Designing a nanobody against YchJ

The target is the UPF0225 protein YchJ from Nitrosophilus labii, or possibly one domain of it: MAPDALTLMKSRYCAYATGKVHYIIKTTHPDNSDYTEDTKRWKEDIALFCKNTDFLKLTVLQFIDGKEEAYVTFSAILSSGELKEKSRFLKKDGKWLYVDGEFN

The starting binder is a 119-residue nanobody: QVQLVESGGGLVQAGGTLKLSCAASGSLSLMFEMAWYRQAPGKQRELVASINFVSRTNYADSVKGRFTISKDNAENTLYLRMNSLKPEDTAVYYCKAELFLLLGTADYWGQGTQVTVSS

In silico complex, binder last:
């Protein structure tokens, strides 16, 4: 269990880089639009992404902490290009979970 | 921000052909999946066709063999070529882009383009 949203974000980055599909699903908030009880397609999409992508560099640009809601803005250099994301996290039952993000 | 702008809709007679375009403000190489959806009055929005970042395509049964999805990464444009159009194809057609953000996915939608197929 990550102690804050920044730690959660970094752990999910590592999970993507190492193909830890179950960890990605486990740390996703139910309000996420991909969230589903039938996780088969979701797992397949994550696995396809991980298999076909190299994760080259991560730079944290901003962390806005909070009690129940937090944001992390980062830049990731992937084999497919540079991804800049502002990610939103919510605390649920004492655990930080990823909710959604926007491409910056 | 990713912005999607559809074009190419209009009025066409049954049996006709249309080609829809969706211009993206972001690079298509970052899109995990792009898709065309449609919504007829009183109906739910439904998937028409999709193409993922390794160019694997998927089609709704109702359009297989008639519609072709394609993309041009250099032009940052998604296409839908619609042949043998039927009145049942009448709908607002929406372009969707799905980025696979490191921490999840984000969906972006265009405003839609009307396709009307007259008998």
């Amino acid at each position: 269990m990550a102690p804050d949203a920044l730690t959660l974000m970094k752990s999910r980055y590592c999970a993507y880089a190492t193909g830890k599909v179950h960890y990605i699903i486990k740390t996703t908030h139910p309000d996420n639009s991909d969230y589903t009880e039938d996780t088969k397609r979701w797992k397949e999409d994550i696995a396809l992404f991980c298999k076909n992508t190299d994760f080259l560099k991560l730079t944290v640009l901003q962390f806005i902490d909070g009690k129940e809601e937090a944001y992390v803005t980062f830049s990731a250099i992937l084999s497919s290009g540079e991804l800049k994301e502002k990610s939103r996290f919510l605390k649920k039952d004492g655990k930080w979970l990823y909710v959604d993000g926007e491409f910056n | 921000q990713v912005q999607l702008v559809e074009s190419g809709g209009g009025l066409v007679q049954a049996g006709g052909t249309l080609k829809l375009s969706c211009a993206a403000s972001g690079s298509l190489s970052l899109m995990f999946e792009m898709a065309w959806y449609r919504q007829a009055p009183g109906k739910q929005r439904e998937l028409v066709a999709s193409i993922n970042f390794v160019s694997r395509t998927n089609y709704a049964d109702s359009v297989k063999g008639r519609f072709t999805i394609s993309k041009d990464n250099a032009e940052n444009t998604l296409y839908l070529r619609m042949n043998s159009l039927k009145p049942e194809d009448t709908a607002v057609y929406y372009c969707k882009a799905e980025l696979f953000l490191l921490l999840g996915t984000a969906d972006y939608w265009g405003q839609g383009t009307q396709v009307t197929v007259s008998s």

The site spans target helices bearing Y13, Y16, R41, D45, L48 and F49, strands bearing F74, L83, E85 and F103, and loops bearing D34 and S80. The binder meets it mainly through its three variable loops, CDR1 to CDR3. Numbering runs sequentially along each chain, and swaps always refer to the binder. Every structure and outcome here is computed, and none is measured. Each step is compared with the current lead, initially the starting design.

Step 1. What happens with F53N+F100V, in CDR2 and CDR3?

Result: The pair is predicted to impair binding, and no reliable complex emerges. In the lead, F53 rests on target L48 and N52, and F100 on target Y16, D45, I46 and F49. Smaller side chains may leave this surface poorly covered, though either swap could be responsible.

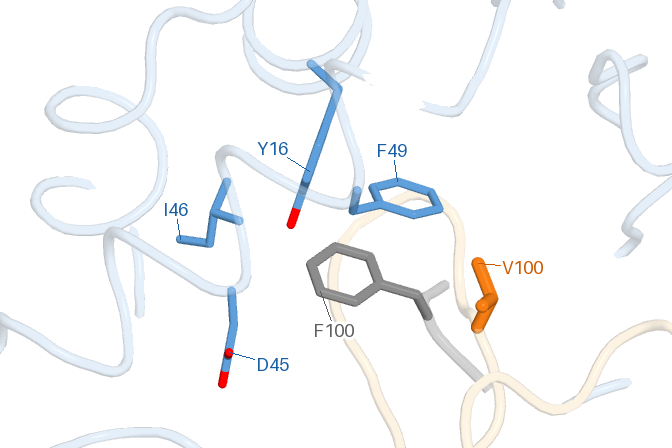
F100V beside target Y16, D45, I46 and F49, with the old side chain gray, the new one orange and target residues blue. The close-ups each come from a single predicted structure, whose polar contacts are dashed; a bond that most other predictions lack is treated as absent in the text.

Step 2. How does CDR3 respond to L102F+G104V?

Result: This variant is expected to be a weaker binder, and its placement is uncertain. L102 had nestled against target Y13, F55 and F74, while the backbone of G104 hydrogen-bonded to target Y16. Added bulk may crowd this stretch, or the loop may need glycine's flexibility.

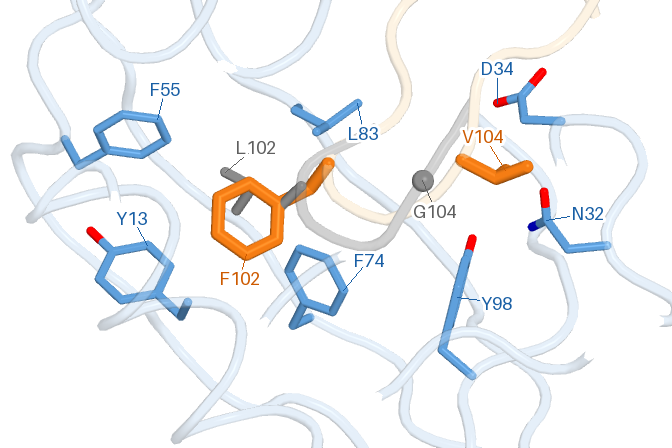
L102F and G104V near target Y13, D34, F55 and F74.

Step 3. What about M31I in CDR1 with F53N+R56S in CDR2?

Result: Together they are predicted to diminish binding, again without a dependable pose. Of the original residues, only F53 steadily touches the target. Suspicion falls on putting polar asparagine beside target L48, as in step 1, but F53N is not isolated.

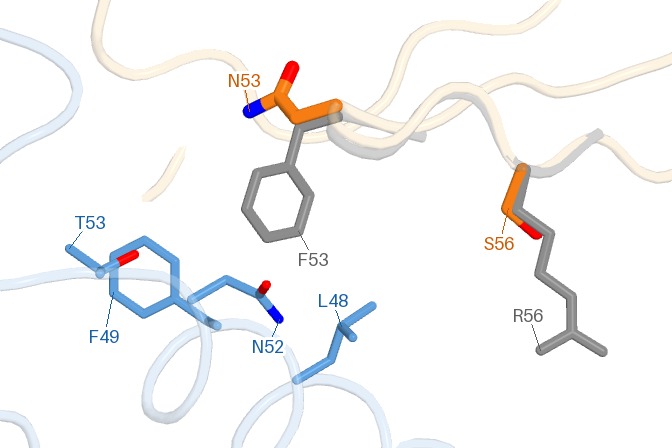
F53N and R56S laid onto the earlier design's pose, with target L48, F49, N52 and T53.

Step 4. Does S55D+L102P, in CDR2 and CDR3, help or hurt?

Result: It is predicted to boost binding and becomes the current lead. Binder position 55 makes no steady contact before or after. P102 gives up leucine's contact with target F55 and its backbone hydrogen bonds, but keeps target Y13 and F74 and now packs against A76, L83 and E85. Proline's compact ring may suit this largely hydrophobic pocket and stiffen the loop, although S55D could also contribute.

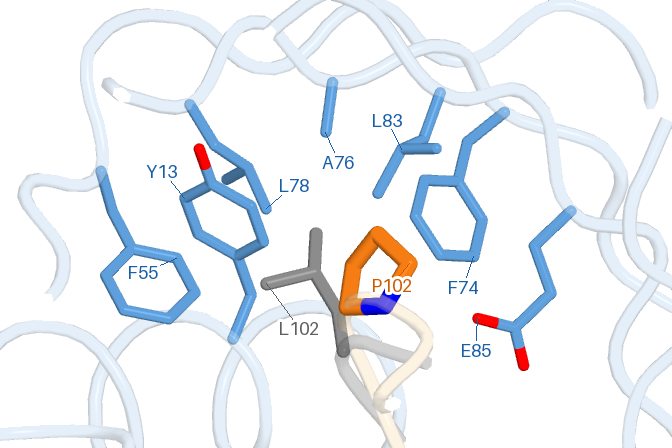
L102P among target Y13, F74, A76, L83 and E85.

Step 5. What does E98R do in CDR3?

Result: The swap is predicted to be advantageous and is carried forward. E98 held a negative charge close to target D34 and D45, whereas R98 forms a salt bridge with D34. Trading repulsion for attraction is the likely explanation.

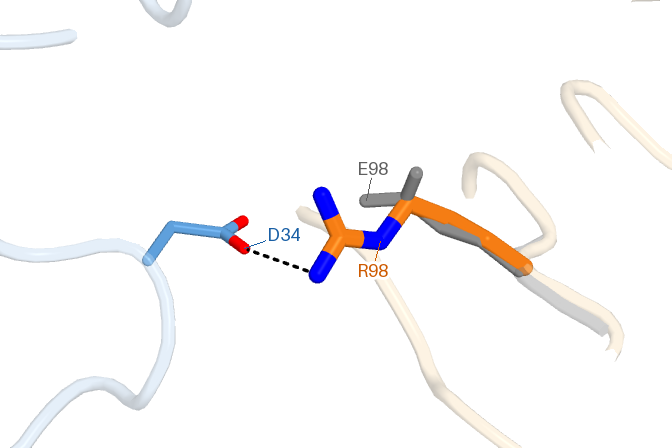
E98R beside target D34.

Step 6. How does S29N+T105S, in CDR1 and CDR3, fare?

Result: A weaker binder is expected, so the lead stays. N29 grazes target S80, where serine had no steady contact, and S105 preserves threonine's hydrogen bond to target D34. Elsewhere, R98 gains a salt bridge to target D45, while binder P102 and L103 lose contacts with target E85. These mixed changes offer no clear cause.

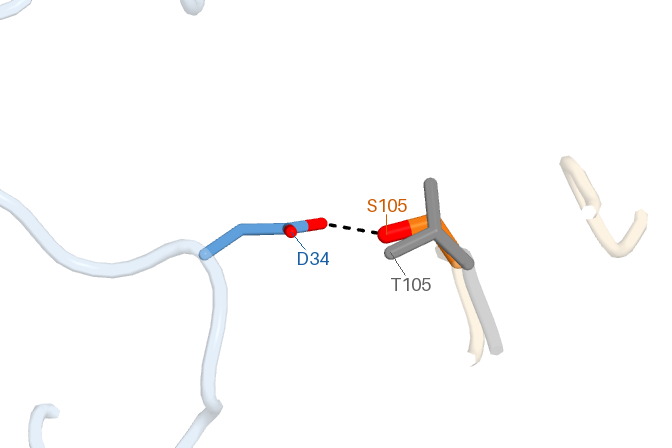
T105S beside target D34.

Step 7. What follows from L30R+L99W, in CDR1 and CDR3?

Result: The combination is predicted to be damaging and is dropped. L30 sat against target S80, while R30 only brushes target S80, E82 and L83. W99 meets target F103 just as leucine did, and binder F100 loses target I46. The larger side chains appear to add little contact here.

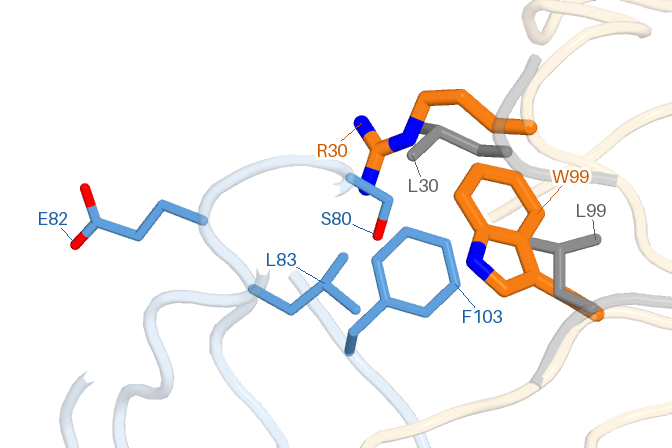
L30R and L99W with target S80, E82, L83 and F103.

Step 8. What comes of F32R+F53L+L103Y, one swap in each loop?

Result: Binding is predicted to diminish sharply, with no trustworthy pose. F32 had covered target D45, L48 and F49, and F53 target L48 and N52. L103 had filled a pocket of target M9, R12, Y13, F74 and Y98. Arginine may suit the first, partly oily patch poorly, and tyrosine may overfill the pocket, but the blame cannot be divided.

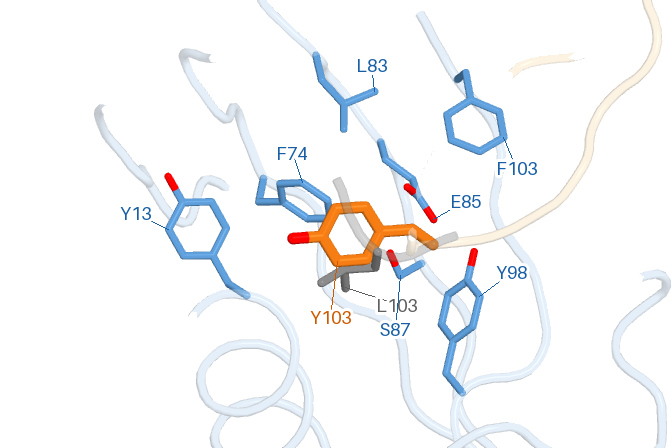
L103Y among target Y13, F74, E85 and Y98.

Step 9. What does L99W do alone?

Result: It is predicted to impair binding and is set aside. Tryptophan, like leucine, lies against target F103, while binder P102 loses its contact with target E85. The bigger ring finds no new partner in this setting, but the contacts do not fully explain the decline.

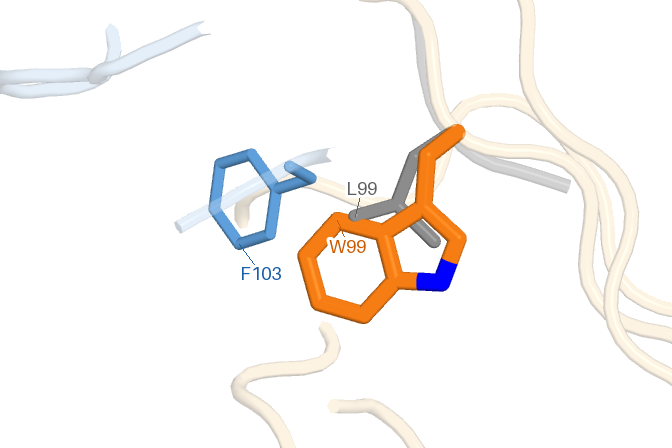
L99W beside target F103.

Step 10. And F53L alone?

Result: The swap is predicted to be tolerated, leaving binding about level and the lead unchanged. Leucine keeps phenylalanine's contacts with target L48 and N52, while a few others reshuffle in CDR1 and CDR3. A hydrophobic side chain seems sufficient here, which points to F32R or L103Y as the trouble in step 8.

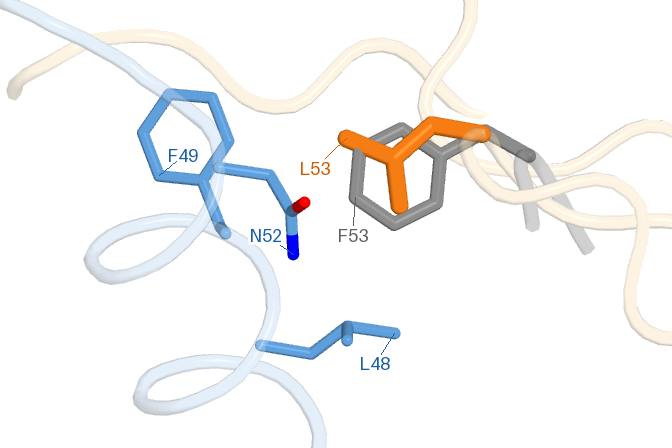
F53L with target L48, F49 and N52.

Step 11. What is the effect of L30R+L101T+T105S, in CDR1 and CDR3?

Result: This variant is expected to be a stronger binder and takes over as the current lead. L101 had packed against target E85, G101 and F103. T101 touches target L83 and F103 and hydrogen-bonds to E85. R30 again skims the region around target S80, and S105 keeps the bond to target D34. Both of those swaps appeared in losing pairs, so threonine's hydroxyl beside an acid is a plausible, unproven source of the gain.

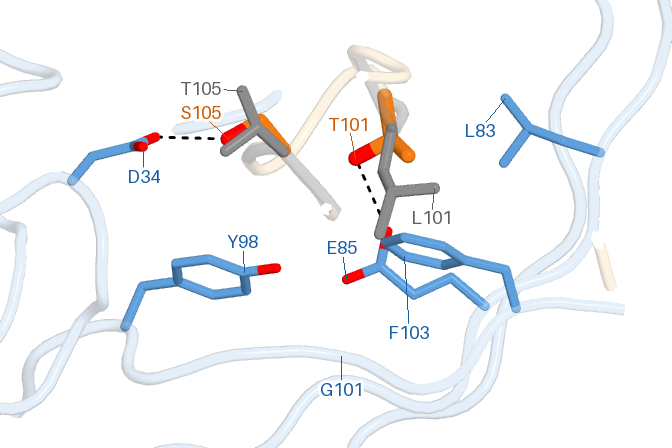
L101T and T105S with target D34, L83, E85 and F103.

Step 12. How does CDR3 take F100W+G104W?

Result: The pair is predicted to be severely damaging. W100 keeps target D45, I46 and F49 but loses Y16. W104 presses against target E85 and Y98, where glycine had only light contact with R12, Y16 and Y98. Meanwhile, binder F32 loses target L48 and F49, and P102 loses target F74. The two bulky rings probably push established contacts apart.

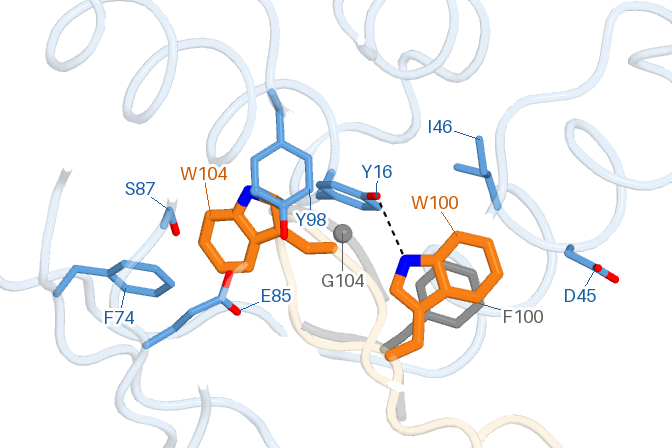
F100W and G104W among target Y16, D45, I46, E85 and Y98.

Step 13. What happens with A106P in CDR3?

Result: A much weaker binder is expected. Alanine and proline both touch target F103, so the contacts do not account for it. Proline restricts the backbone and lacks an amide hydrogen, which may disfavor the loop shape needed at this position.

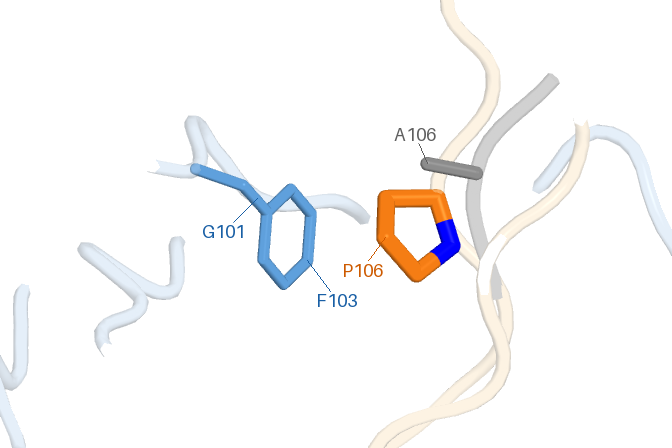
A106P near target G101 and F103.

Step 14. Where does S29N+D107H, in CDR1 and CDR3, take the design?

Result: It is predicted to improve binding, and both swaps join the lead. N29 again just reaches target S80. D107 had no steady contact, whereas H107 hydrogen-bonds to target D34, and binder V54 slips away from target L48. Replacing an acid with a hydrogen-bond donor near D34 echoes step 5, though the pair shares the credit.

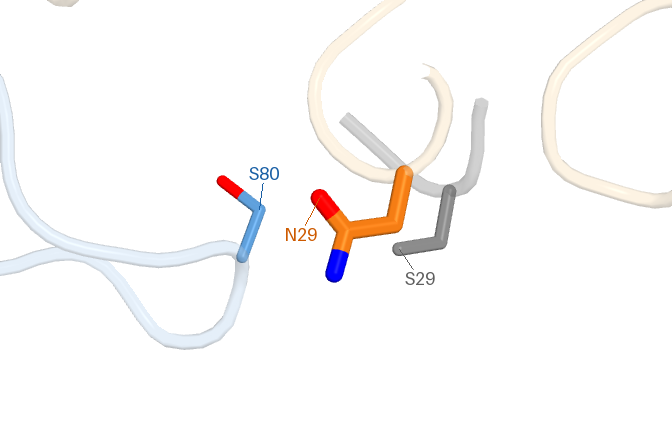
S29N beside target S80.

Step 15. What about N58D in CDR2 with L99W+A106L in CDR3?

Result: The trio is predicted to boost binding and becomes the current lead. D58 forms a salt bridge with target R41, where asparagine had no steady partner. L106 extends alanine's contact with target F103 to E85, G101 and E102, while W99 stays on F103. Binder N29 also gains a hydrogen bond to target S80, though R56 now lies near the like-charged target R41. Since L99W lost alone, the new salt bridge and broader packing are likelier explanations, unless tryptophan behaves differently with these neighbors.

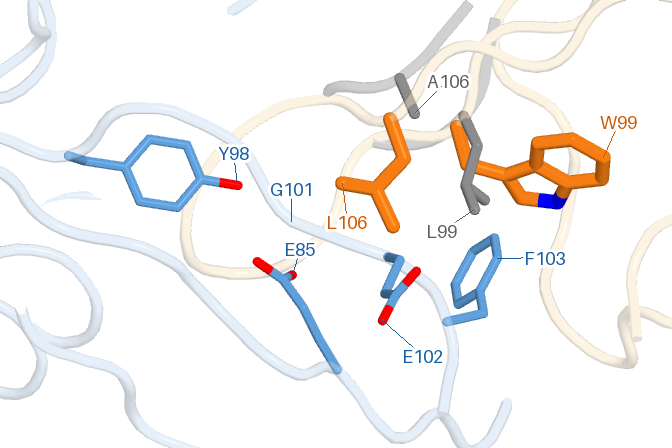
A106L and L99W with target E85, G101, E102 and F103.

Step 16. How does N29S+T101L+L106E, in CDR1 and CDR3, compare?

Result: It is predicted to impair binding greatly and is discarded. S29 loses asparagine's contacts with target S80 and L83, and L101 cannot make threonine's hydrogen bond to target E85. E106 trades leucine's broad packing for a hydrogen bond to the backbone of target G101, probably bringing negative charge near target E85 and E102. The salt bridge from binder D58 to target R41 also disappears. Any of these may contribute.

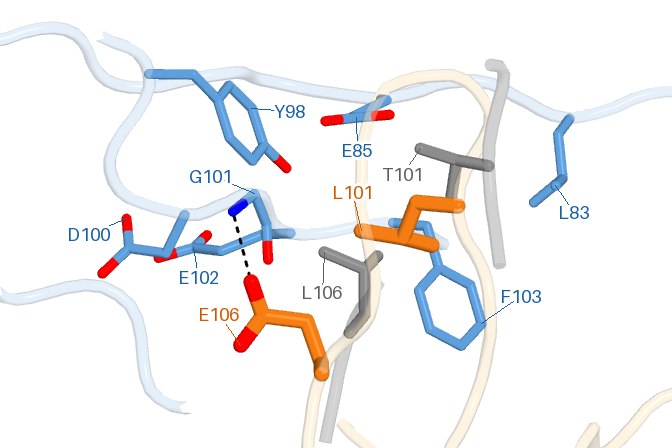
T101L and L106E with target L83, E85, G101, E102 and F103.

The best design overall comes from step 15 and is expected to be a far stronger binder than the start, with a confidently modelled interface. It carries S29N+L30R+S55D+N58D+E98R+L99W+L101T+L102P+T105S+L106 in place of the original residues, the last through A106L, together with D107H.

Its sequence is: QVQLVESGGGLVQAGGTLKLSCAASGSLNRMFEMAWYRQAPGKQRELVASINFVDRTDYADSVKGRFTISKDNAENTLYLRMNSLKPEDTAVYYCKARWFTPLGSLHYWGQGTQVTVSS

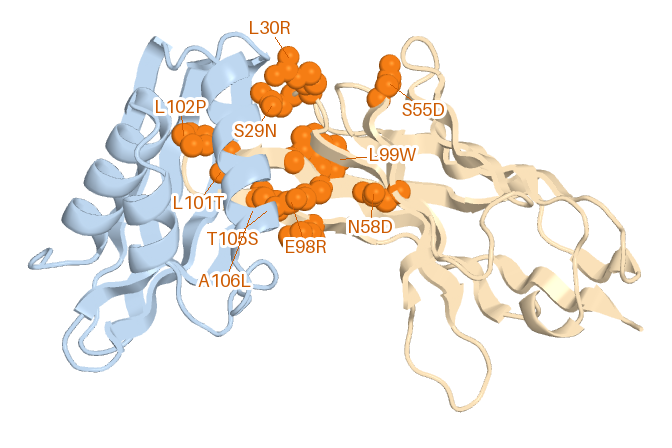
The whole final complex, with the target pale blue, the binder pale orange and side chains that differ from the start as orange spheres.

For this target, the predictions favor a close-fitting hydrophobic core. Binder F32 and F100 cover the helix around target D45 and F49, with phenylalanine or leucine at binder 53 against target L48. P102 and L103 occupy the pocket around target F74, and L106 lies across the strand bearing target F103.

Around that core, they favor complementary polar groups: binder R98 facing target D34 and D45, S105 and H107 bonding to target D34, T101 to target E85, N29 to target S80, and E33 and D58 pairing with target R41. Among these, only R98 shows its predicted benefit in isolation.

The predictions disfavor an acid at binder 98, proline at 106 and, as a lone swap, tryptophan at 99. Combined swaps also suggest avoiding charge at 32 or 106, asparagine at 53, a much smaller or larger residue at 100, and added bulk at 102 to 104.